# Designing an antibody against toxin RelG

A phenylalanine on a strand of toxin RelG, from unclassified Bacteroidales, offers a binder two kinds of grip: an aromatic ring to pack against and a backbone to hydrogen-bond with. Nearby helices add both nonpolar and charged side chains.

The target sequence is: MYNVIFSKKAEKMLNKLPNDYYRLIKRHISSLEQNPRPFGYCKLVGSDDKYRIRTGDYRVVYSIKDDVLTVKVIKIDHRSEVYRV

The starting antibody Fv is: VH: DVQLQESGPSLVKPSQTLSLTCSVTGDSVQSTKWSWIRKFPGNRLEYMGYVKFFDITYYNPSLKSRISITRDTSKNQYYLDLNSVTTEDTATYYCANGPLFYWGQGTLVTVSA VL: DIVLTQSPATLSVTPGNSVSLSCRASQSVGKGLHWYQQKSHESPRLLIKYISIRASGIPSRFRGRGRGTRFRLSINSVETEDFGMYFCQQLNTRLPTFGGGTKLEIK

Computed backbone of the complex, before any changes:
């Protein structure tokens, strides 16, 4: 079973989630404890250790360290918020 | 540099609720799991349970009907409530992080009339 | 529940000598086996995590090895500050369990 930790950025986003997405993201992040490479995961282009899963309109970016059974949730982004100046 | 510190009463009467606070610095109680463990006289250690992200809890089945572990992310604290205590609950109580790598100093709680 | 059996219960040693402590699990614990030292009136101190990885600040004289159900903690050239209790602990299941401990004492 993997230990899941959150970055400060990810923690802040958890506090802003709409209720429907909070429940859905809760389910998907909790499942990473059992399997950090679930159906629908992708490796991020240009990264050796970062992955993403899509949860509706949100993207969860995380890293995996198998030798210490740790998943770090790096950020949770809303797809429409990608481009801010 | 994670630090945990237990606080609460050192003496509790039988049938009352034992309530303890763990104050955490150097990490967030919103992240990962946060645990309570106790050590009985005679050096036996017992894992009591955790609260983790999304307020998800797990309790040792031996304590399930009596135990509650909660958190307050704004204060970076988490709490133990153990109901209906008896003298058999006399122990040193520790808070610790999820993998149990960082432990508090421990607080002795005596249950006595 | 996974039962952890530590042996011996007490181990007497002259400083400068080496010792090996045993921990046996009732079923496989994977990588989730950790070692702690606890001195009188102190909280447990992590020594070895995930079978063989020394925690920060732990001297190289402490080494962990093992797999499956059989694990050992070695202390090469025991120093006077090493005397105390040693526990193994498993975190492979939702309910962590602890060994009964080995007391390391001066001979």
């Amino acid at each position: 079973m993997y230990n899941v930790i959150f970055s400060k950025k990810a923690e802040k986003m958890l506090n802003k989630l709409p209720n429907d997405y909070y429940r859905l993201i809760k389910r998907h992040i909790s499942s990473l404890e059992q399997n950090p490479r679930p159906f629908g995961y992708c490796k991020l282009v240009g990264s050796d250790d970062k992955y993403r899963i899509r949860t509706g309109d949100y993207r969860v970016v995380y890293s995996i360290k198998d030798d210490v059974l740790t998943v770090k949730v790096i950020k949770i982004d809303h797809r429409s918020e990608v481009y801010r100046v | 540099d994670v630090q945990l510190q237990e606080s609460g009463p050192s003496l509790v009467k039988p049938s009352q609720t034992l309530s303890l606070t763990c104050s955490v610095t150097g990490d967030s109680v919103q992240s990962t799991k946060w645990s309570w463990i106790r050590k009985f006289p005679g050096n036996r250690l017992e894992y009591m349970g955790y609260v983790k992200f999304f307020d998800i809890t797990y309790y040792n089945p031996s304590l399930k009907s009596r135990i509650s572990i909660t958190r307050d992310t704004s204060k970076n604290q988490y709490y133990l409530d153990l109901n209906s205590v008896t003298t058999e609950d006399t122990a040193t109580y520790y808070c610790a992080n999820g993998p149990l790598f960082y432990w508090g100093q421990g607080t002795l709680v005596t249950v006595s009339a | 529940d996974i039962v952890l059996t530590q042996s011996p219960a007490t181990l007497s040693v002259t400083p400068g000598n080496s010792v090996s402590l045993s921990c046996r699990a009732s079923q496989s614990v994977g990588k989730g086996l950790h070692w702690y030292q606890q001195k009188s009136h102190e909280s447990p101190r992590l020594l070895i995590k995930y079978i063989s990885i020394r925690a920060s600040g732990i001297p190289s004289r402490f080494r962990g090895r093992g797999r499956g159900t059989r694990f050992r903690l070695s202390i090469n050239s025991v120093e006077t500050e090493d005397f105390g209790m040693y526990f193994c602990q498993q975190l492979n299941t939702r309910l962590p369990t602890f060994g009964g401990g080995t007391k390391l004492e001066i001979k």

All structures and binding outcomes here are model predictions, and experiments might show something different. Residues are numbered sequentially along each chain, without an antibody numbering scheme.

At the start, heavy-chain CDR-H1 lies along the target strand from N3 to that phenylalanine, F6, and reaches target E11 and N15. CDR-H2 meets the target helix spanning Y22 to E33. Light-chain Y50 touches target V68 and L69, and light-chain R94 rests on target M1. Each trial mutates the best design so far, the incumbent, and is compared with it.

## The acidic helix end and the strand edge

What happens when heavy-chain K52→E reverses a charge in CDR-H2? The variant is about level by the score, so the incumbent stays. The lysine's salt bridge with target E33 gives way to a close pairing of negative charges, while heavy-chain K33 forms its own bridge to that glutamate. The contacts alone do not establish why this is tolerated.

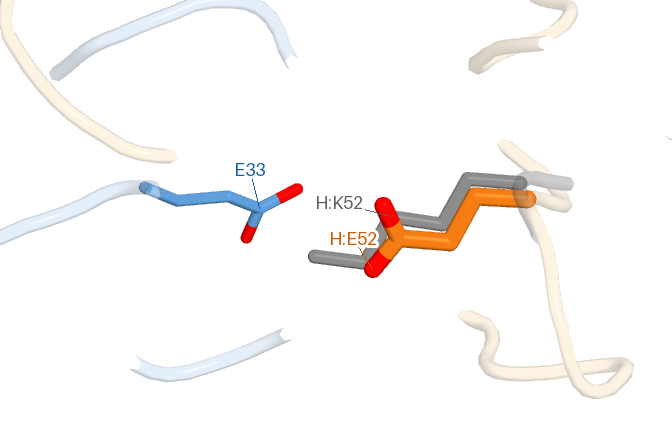
Heavy-chain K52→E beside target E33, with the old side chain gray, the new one orange and target residues blue. Only one of the repeated predictions is pictured each time, with dashes for its possible hydrogen bonds; the text counts only contacts that most of the models share.

How does heavy-chain S31→I fare in CDR-H1? It is inferior by the score. Serine lies against target F6 and hydrogen-bonds to its backbone, whereas the isoleucine variant cannot be placed reliably. A larger, nonpolar side chain may fit poorly so close to the strand.

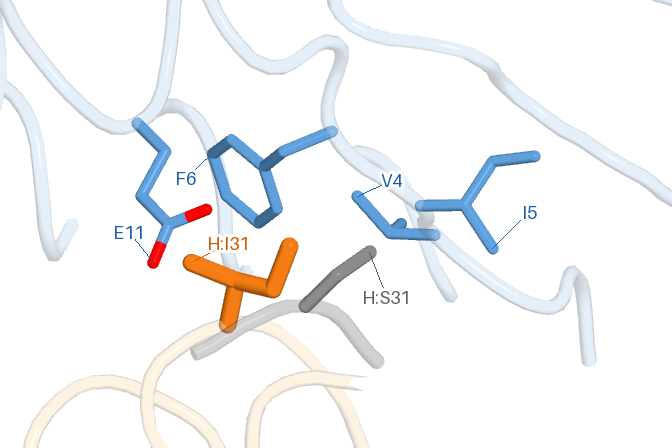
Heavy-chain S31→I with target V4, I5, F6 and E11.

And heavy-chain S31→T? By the score it roughly ties with the incumbent, and serine is retained. Threonine loses the hydrogen bond to target F6 but packs against target F6 and E11, and heavy-chain K52 adds packing with target E33. A small hydroxyl-bearing residue seems acceptable here, even when branched.

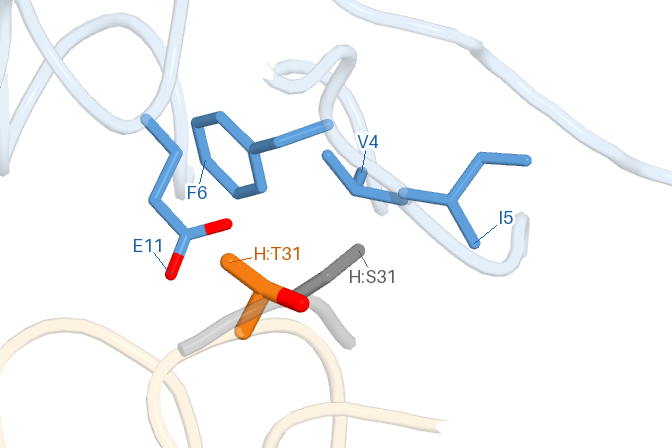
Heavy-chain S31→T with target V4, I5, F6 and E11.

## The strand and its neighboring helix

What do heavy-chain S28→R and Q30→F do together in CDR-H1? The pair is superior by the score and becomes the incumbent. Previously, the serine hydrogen-bonds to target E11, and the glutamine to target N15 and the E11 backbone. Now arginine forms a salt bridge with target E11, lies along K8 and hydrogen-bonds to the F6 backbone. The new phenylalanine settles against target F6, E11 and L14, while heavy-chain F54 loses touch with target I25. Both charge pairing and nonpolar burial plausibly help, but this trial cannot divide the credit.

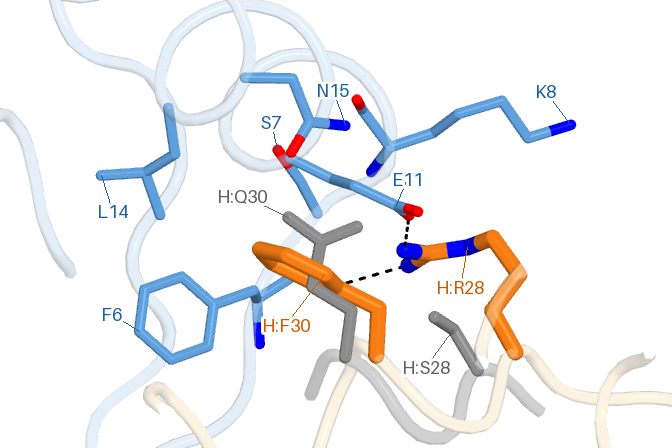
Heavy-chain S28→R and Q30→F among target F6, K8, E11, L14 and N15.

Does removing a methyl group with heavy-chain T32→S matter? The result is superior by the score, and the mutation is carried forward. In the design it replaces, threonine only packs against target I5. Serine hydrogen-bonds to target N3 and pairs its backbone with that of target V4. Heavy-chain S31 now touches target I5 and rearranges its hydrogen bond to the F6 backbone, while heavy-chain F54 reaches target F6. The smaller residue may let CDR-H1 sit more snugly along the strand.

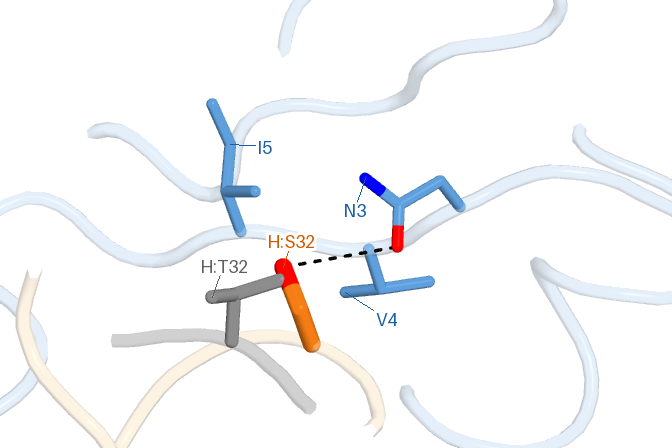
Heavy-chain T32→S beside target N3, V4 and I5.

## The nonpolar patch between the helices

What follows from heavy-chain F30→R? The design is far inferior by the score. Arginine keeps the ring's contact with target E11 but gives up target F6 and L14, and heavy-chain S32 loses its hydrogen bond to target N3. Despite the nearby glutamate, this spot appears to favor nonpolar packing over a positive charge.

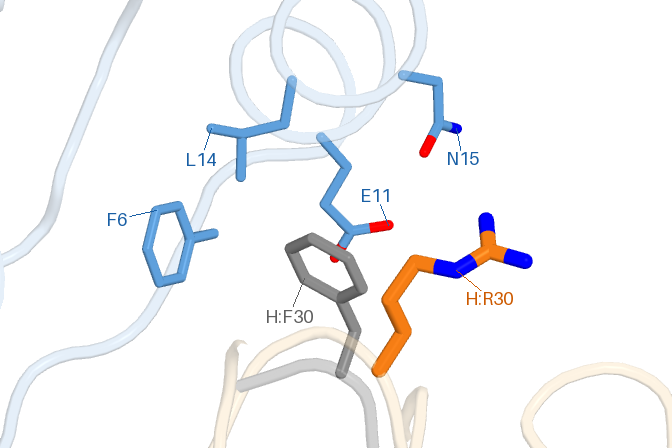
Heavy-chain F30→R with target F6, E11, L14 and N15.

How does CDR-H2 respond to heavy-chain F54→E? By the score, the variant is inferior by a wide margin. Phenylalanine nestles among target F6, L14, Y22, K26 and I29, and with glutamate no dependable binding arrangement emerges. Burying a carboxylate in these largely nonpolar surroundings is probably costly.

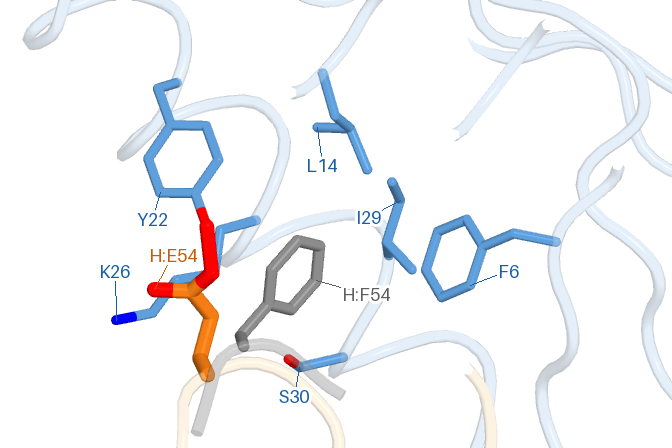
Heavy-chain F54→E among target F6, L14, Y22, K26 and I29.

## Along CDR-H1 and across to the acidic helix end

What does heavy-chain S31→L do at the strand edge? It is far inferior by the score. Serine touches target I5 and hydrogen-bonds to the F6 backbone, but the leucine variant's placement is uncertain. As with isoleucine, crowding is a reasonable explanation.

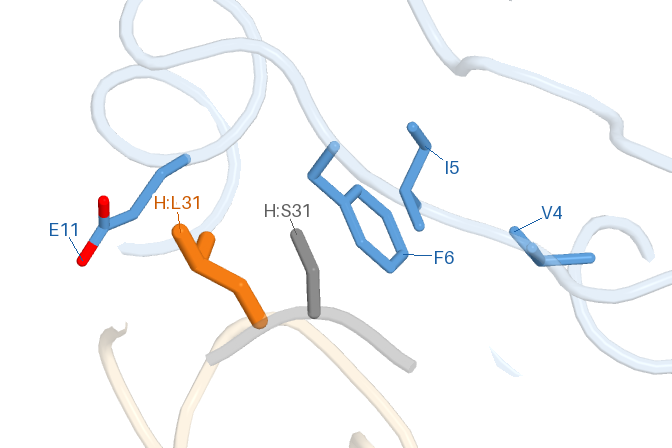
Heavy-chain S31→L with target V4, I5, F6 and E11.

What about heavy-chain R28→S combined with S32→N? This combination is inferior by the score. Arginine's contacts with target F6, K8 and E11 shrink to a glancing touch on E11. Asparagine preserves the backbone pairing with target V4 and packs against I5, but lacks the hydrogen bond to N3. Either mutation could be responsible.

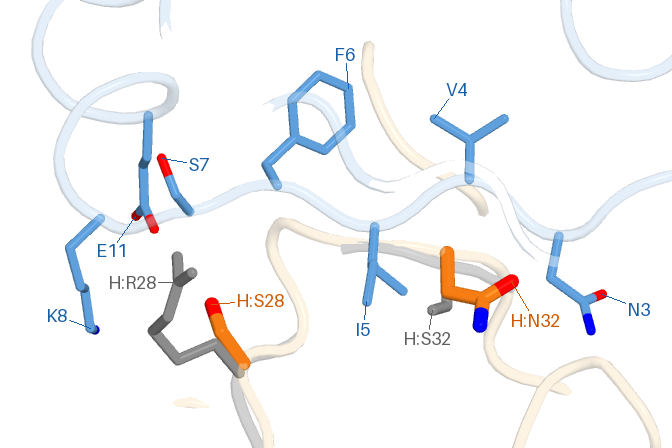
Heavy-chain R28→S and S32→N with target N3, V4, I5, F6, K8 and E11.

Does adding a hydroxyl through heavy-chain F30→Y change much? It leaves the design far inferior by the score. Tyrosine still meets target E11 and L14 but no longer F6. Heavy-chain S31 shifts its packing from target I5 to F6, and heavy-chain S32 loses its bond to target N3. The hydroxyl may be hard to accommodate without displacing the loop.

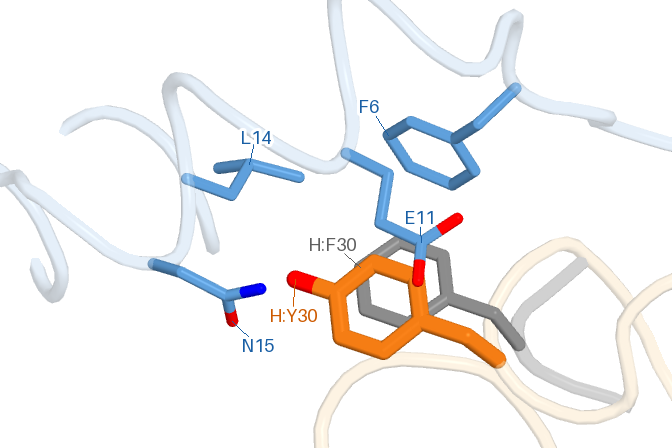
Heavy-chain F30→Y with target F6, E11, L14 and N15.

How do heavy-chain R28→S and K52→D fare together? They are markedly inferior by the score. Both positions lose their salt bridges: serine only grazes target K8, and aspartate puts negative charge beside target E33. Heavy-chain K33 bridges to that glutamate, but heavy-chain F30 comes away from target F6 and L14. The disturbance seems to spread, and neither mutation can be blamed alone.

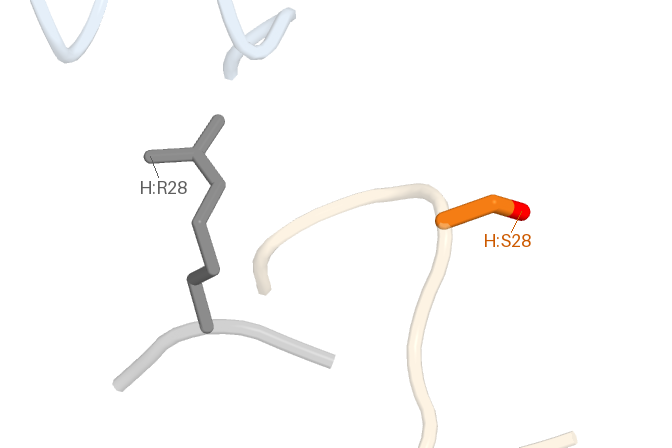
Heavy-chain R28→S, with the old binder laid onto the new pose and no target residue near enough to draw.

What happens with heavy-chain S31→A? The variant is inferior by the score. Alanine makes a backbone-to-backbone hydrogen bond with target F6 but loses serine's contact with I5. Next door, heavy-chain S32 loses its bonds to target N3 and V4. Smallness alone appears insufficient, and the hydroxyl may help position the loop.

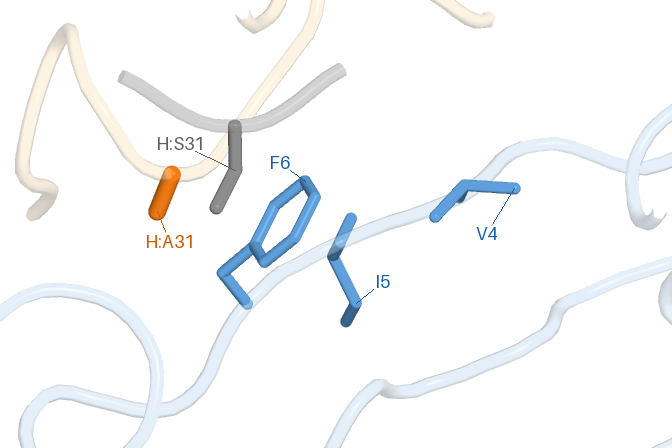
Heavy-chain S31→A beside target V4, I5 and F6.

Where do heavy-chain R28→F and S31→M lead? By the score, the design is far inferior. The mutations remove the charge that pairs with target E11 and the small serine beside target I5 and F6, and no trustworthy pose results. This fits the earlier trouble with bulk at heavy-chain position 31, although the two effects are not separated.

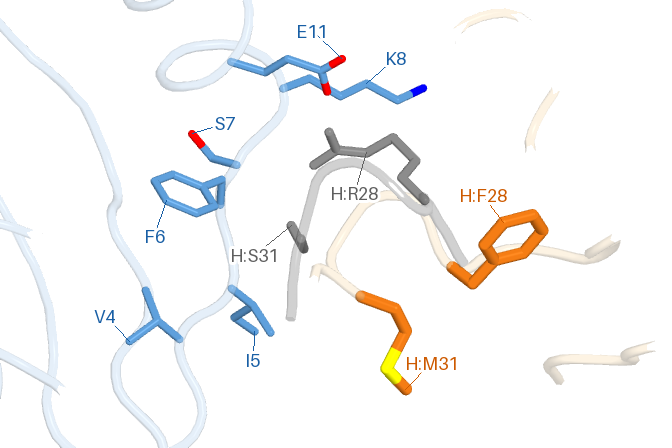
Heavy-chain R28→F and S31→M laid onto the earlier design's pose, near target I5, F6, K8 and E11.

What does a neutral side chain do in heavy-chain K52→N? It is far inferior by the score. The lysine's salt bridge to target E33 disappears, and asparagine finds no lasting partner. Heavy-chain R28, F30 and S31 also lose contacts with target F6, L14 and I5, respectively. Heavy-chain K33 again bridges to target E33, so that bridge is no guarantee of rescue. The contacts do not explain why glutamate is tolerated earlier, though that trial has a different CDR-H1.

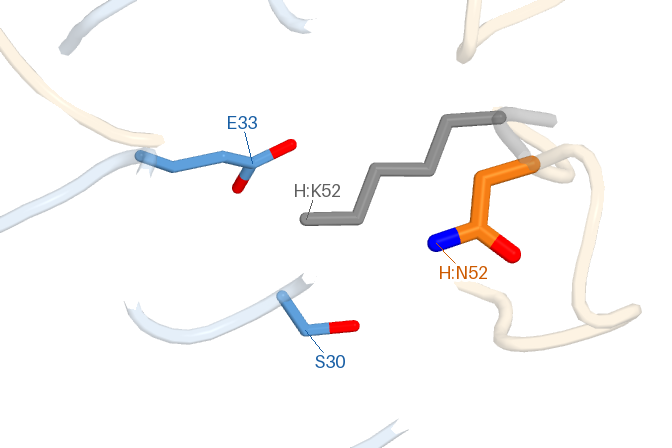
Heavy-chain K52→N beside target S30 and E33.

## The surface facing CDR-H3

What comes of heavy-chain P99→R? The variant is superior by the score and takes over as the incumbent. Proline has no consistent contact with the target, whereas arginine hydrogen-bonds to the backbones of target V68 and L69 and rests against L69. Heavy-chain K33 also gains a salt bridge with target E33, this time alongside heavy-chain K52. Arginine's length and hydrogen-bond donors probably let it reach backbone carbonyls that proline cannot use.

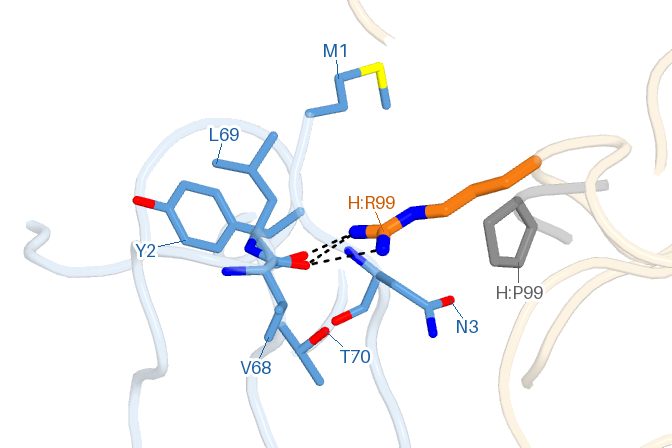
Heavy-chain P99→R with target N3, V68, L69 and T70.

## The aromatic contacts

How does a larger ring fare in heavy-chain F30→W? It is far inferior by the score. Tryptophan meets target F6, E11 and L14 just as phenylalanine does, and light-chain Y50 gains contact with target V68. However, heavy-chain S32 loses its backbone pairing with target V4, and heavy-chain S31 and F53 part from target I5 and S30, respectively. The extra bulk may keep its own partners while unseating its neighbors.

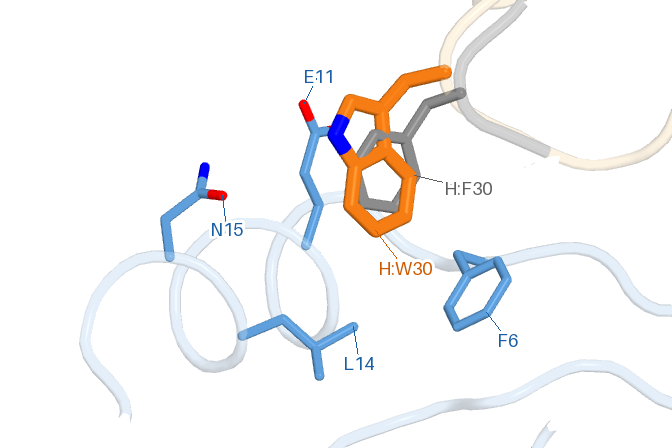
Heavy-chain F30→W with target F6, E11, L14 and N15.

What is the effect of heavy-chain F53→Y in CDR-H2? By the score, it is inferior. Tyrosine retains packing with target V4, F6 and E33 and adds a hydrogen bond to E33, but loses target S30. The new bond may not repay the lost packing and the cost of taking a hydroxyl out of water.

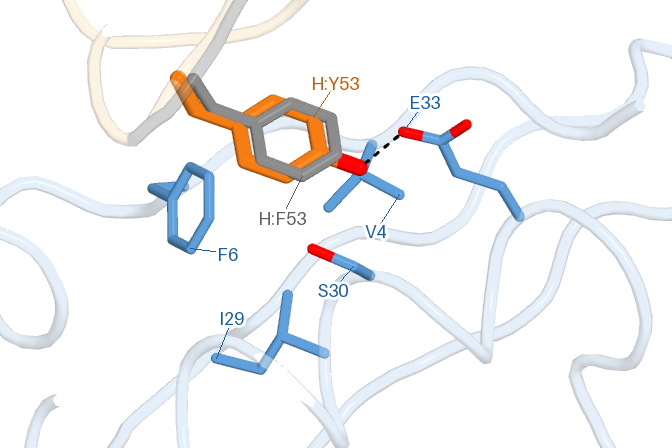
Heavy-chain F53→Y among target V4, F6, I29, S30 and E33.

And heavy-chain F54→N? This mutation is far inferior by the score. Without the ring that packs against target F6, L14, Y22, K26 and I29, the antibody has no clearly predicted placement. Since neutral asparagine and charged glutamate fare alike, the loss of a large nonpolar surface is the likely common cause.

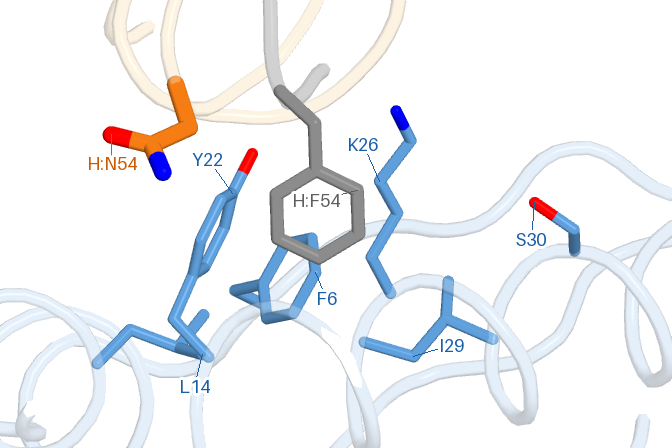
Heavy-chain F54→N among target F6, L14, Y22, K26 and I29.

## The whole interface

The best design overall carries heavy-chain S28→R, Q30→F, T32→S and P99→R, with the light chain unchanged. It is far superior to the start by the score, and its interface is predicted with moderate confidence.

Its sequence is: VH: DVQLQESGPSLVKPSQTLSLTCSVTGDRVFSSKWSWIRKFPGNRLEYMGYVKFFDITYYNPSLKSRISITRDTSKNQYYLDLNSVTTEDTATYYCANGRLFYWGQGTLVTVSA VL: DIVLTQSPATLSVTPGNSVSLSCRASQSVGKGLHWYQQKSHESPRLLIKYISIRASGIPSRFRGRGRGTRFRLSINSVETEDFGMYFCQQLNTRLPTFGGGTKLEIK

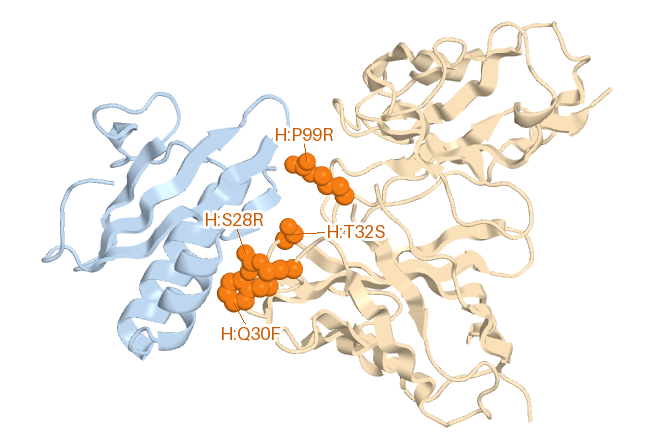
The final complex, with the target pale blue, the binder pale orange and side chains that differ from the start as orange spheres.

The predictions favor a core of phenylalanines at heavy-chain positions 30, 53 and 54, gathered around target F6 and the adjacent helices. Along the target strand they favor small hydroxyl-bearing residues, with serine at heavy-chain 31 and 32. Around the rim they favor long, positive side chains: heavy-chain R28 for target E11, heavy-chain K33 and K52 for target E33, and heavy-chain R99 for the backbone of target V68 and L69. The case for heavy-chain R28 is less direct, because that position never changes alone.

On the same predictions, the heavy-chain choices to avoid are bulky residues or alanine at 31, arginine or an enlarged ring at 30, tyrosine at 53, and small polar or acidic residues at 54. Replacing heavy-chain K52 is also risky, despite one tolerated charge reversal. Above all, the predictions favor new contacts that leave the aromatic packing and the hydrogen bonds along the strand in place.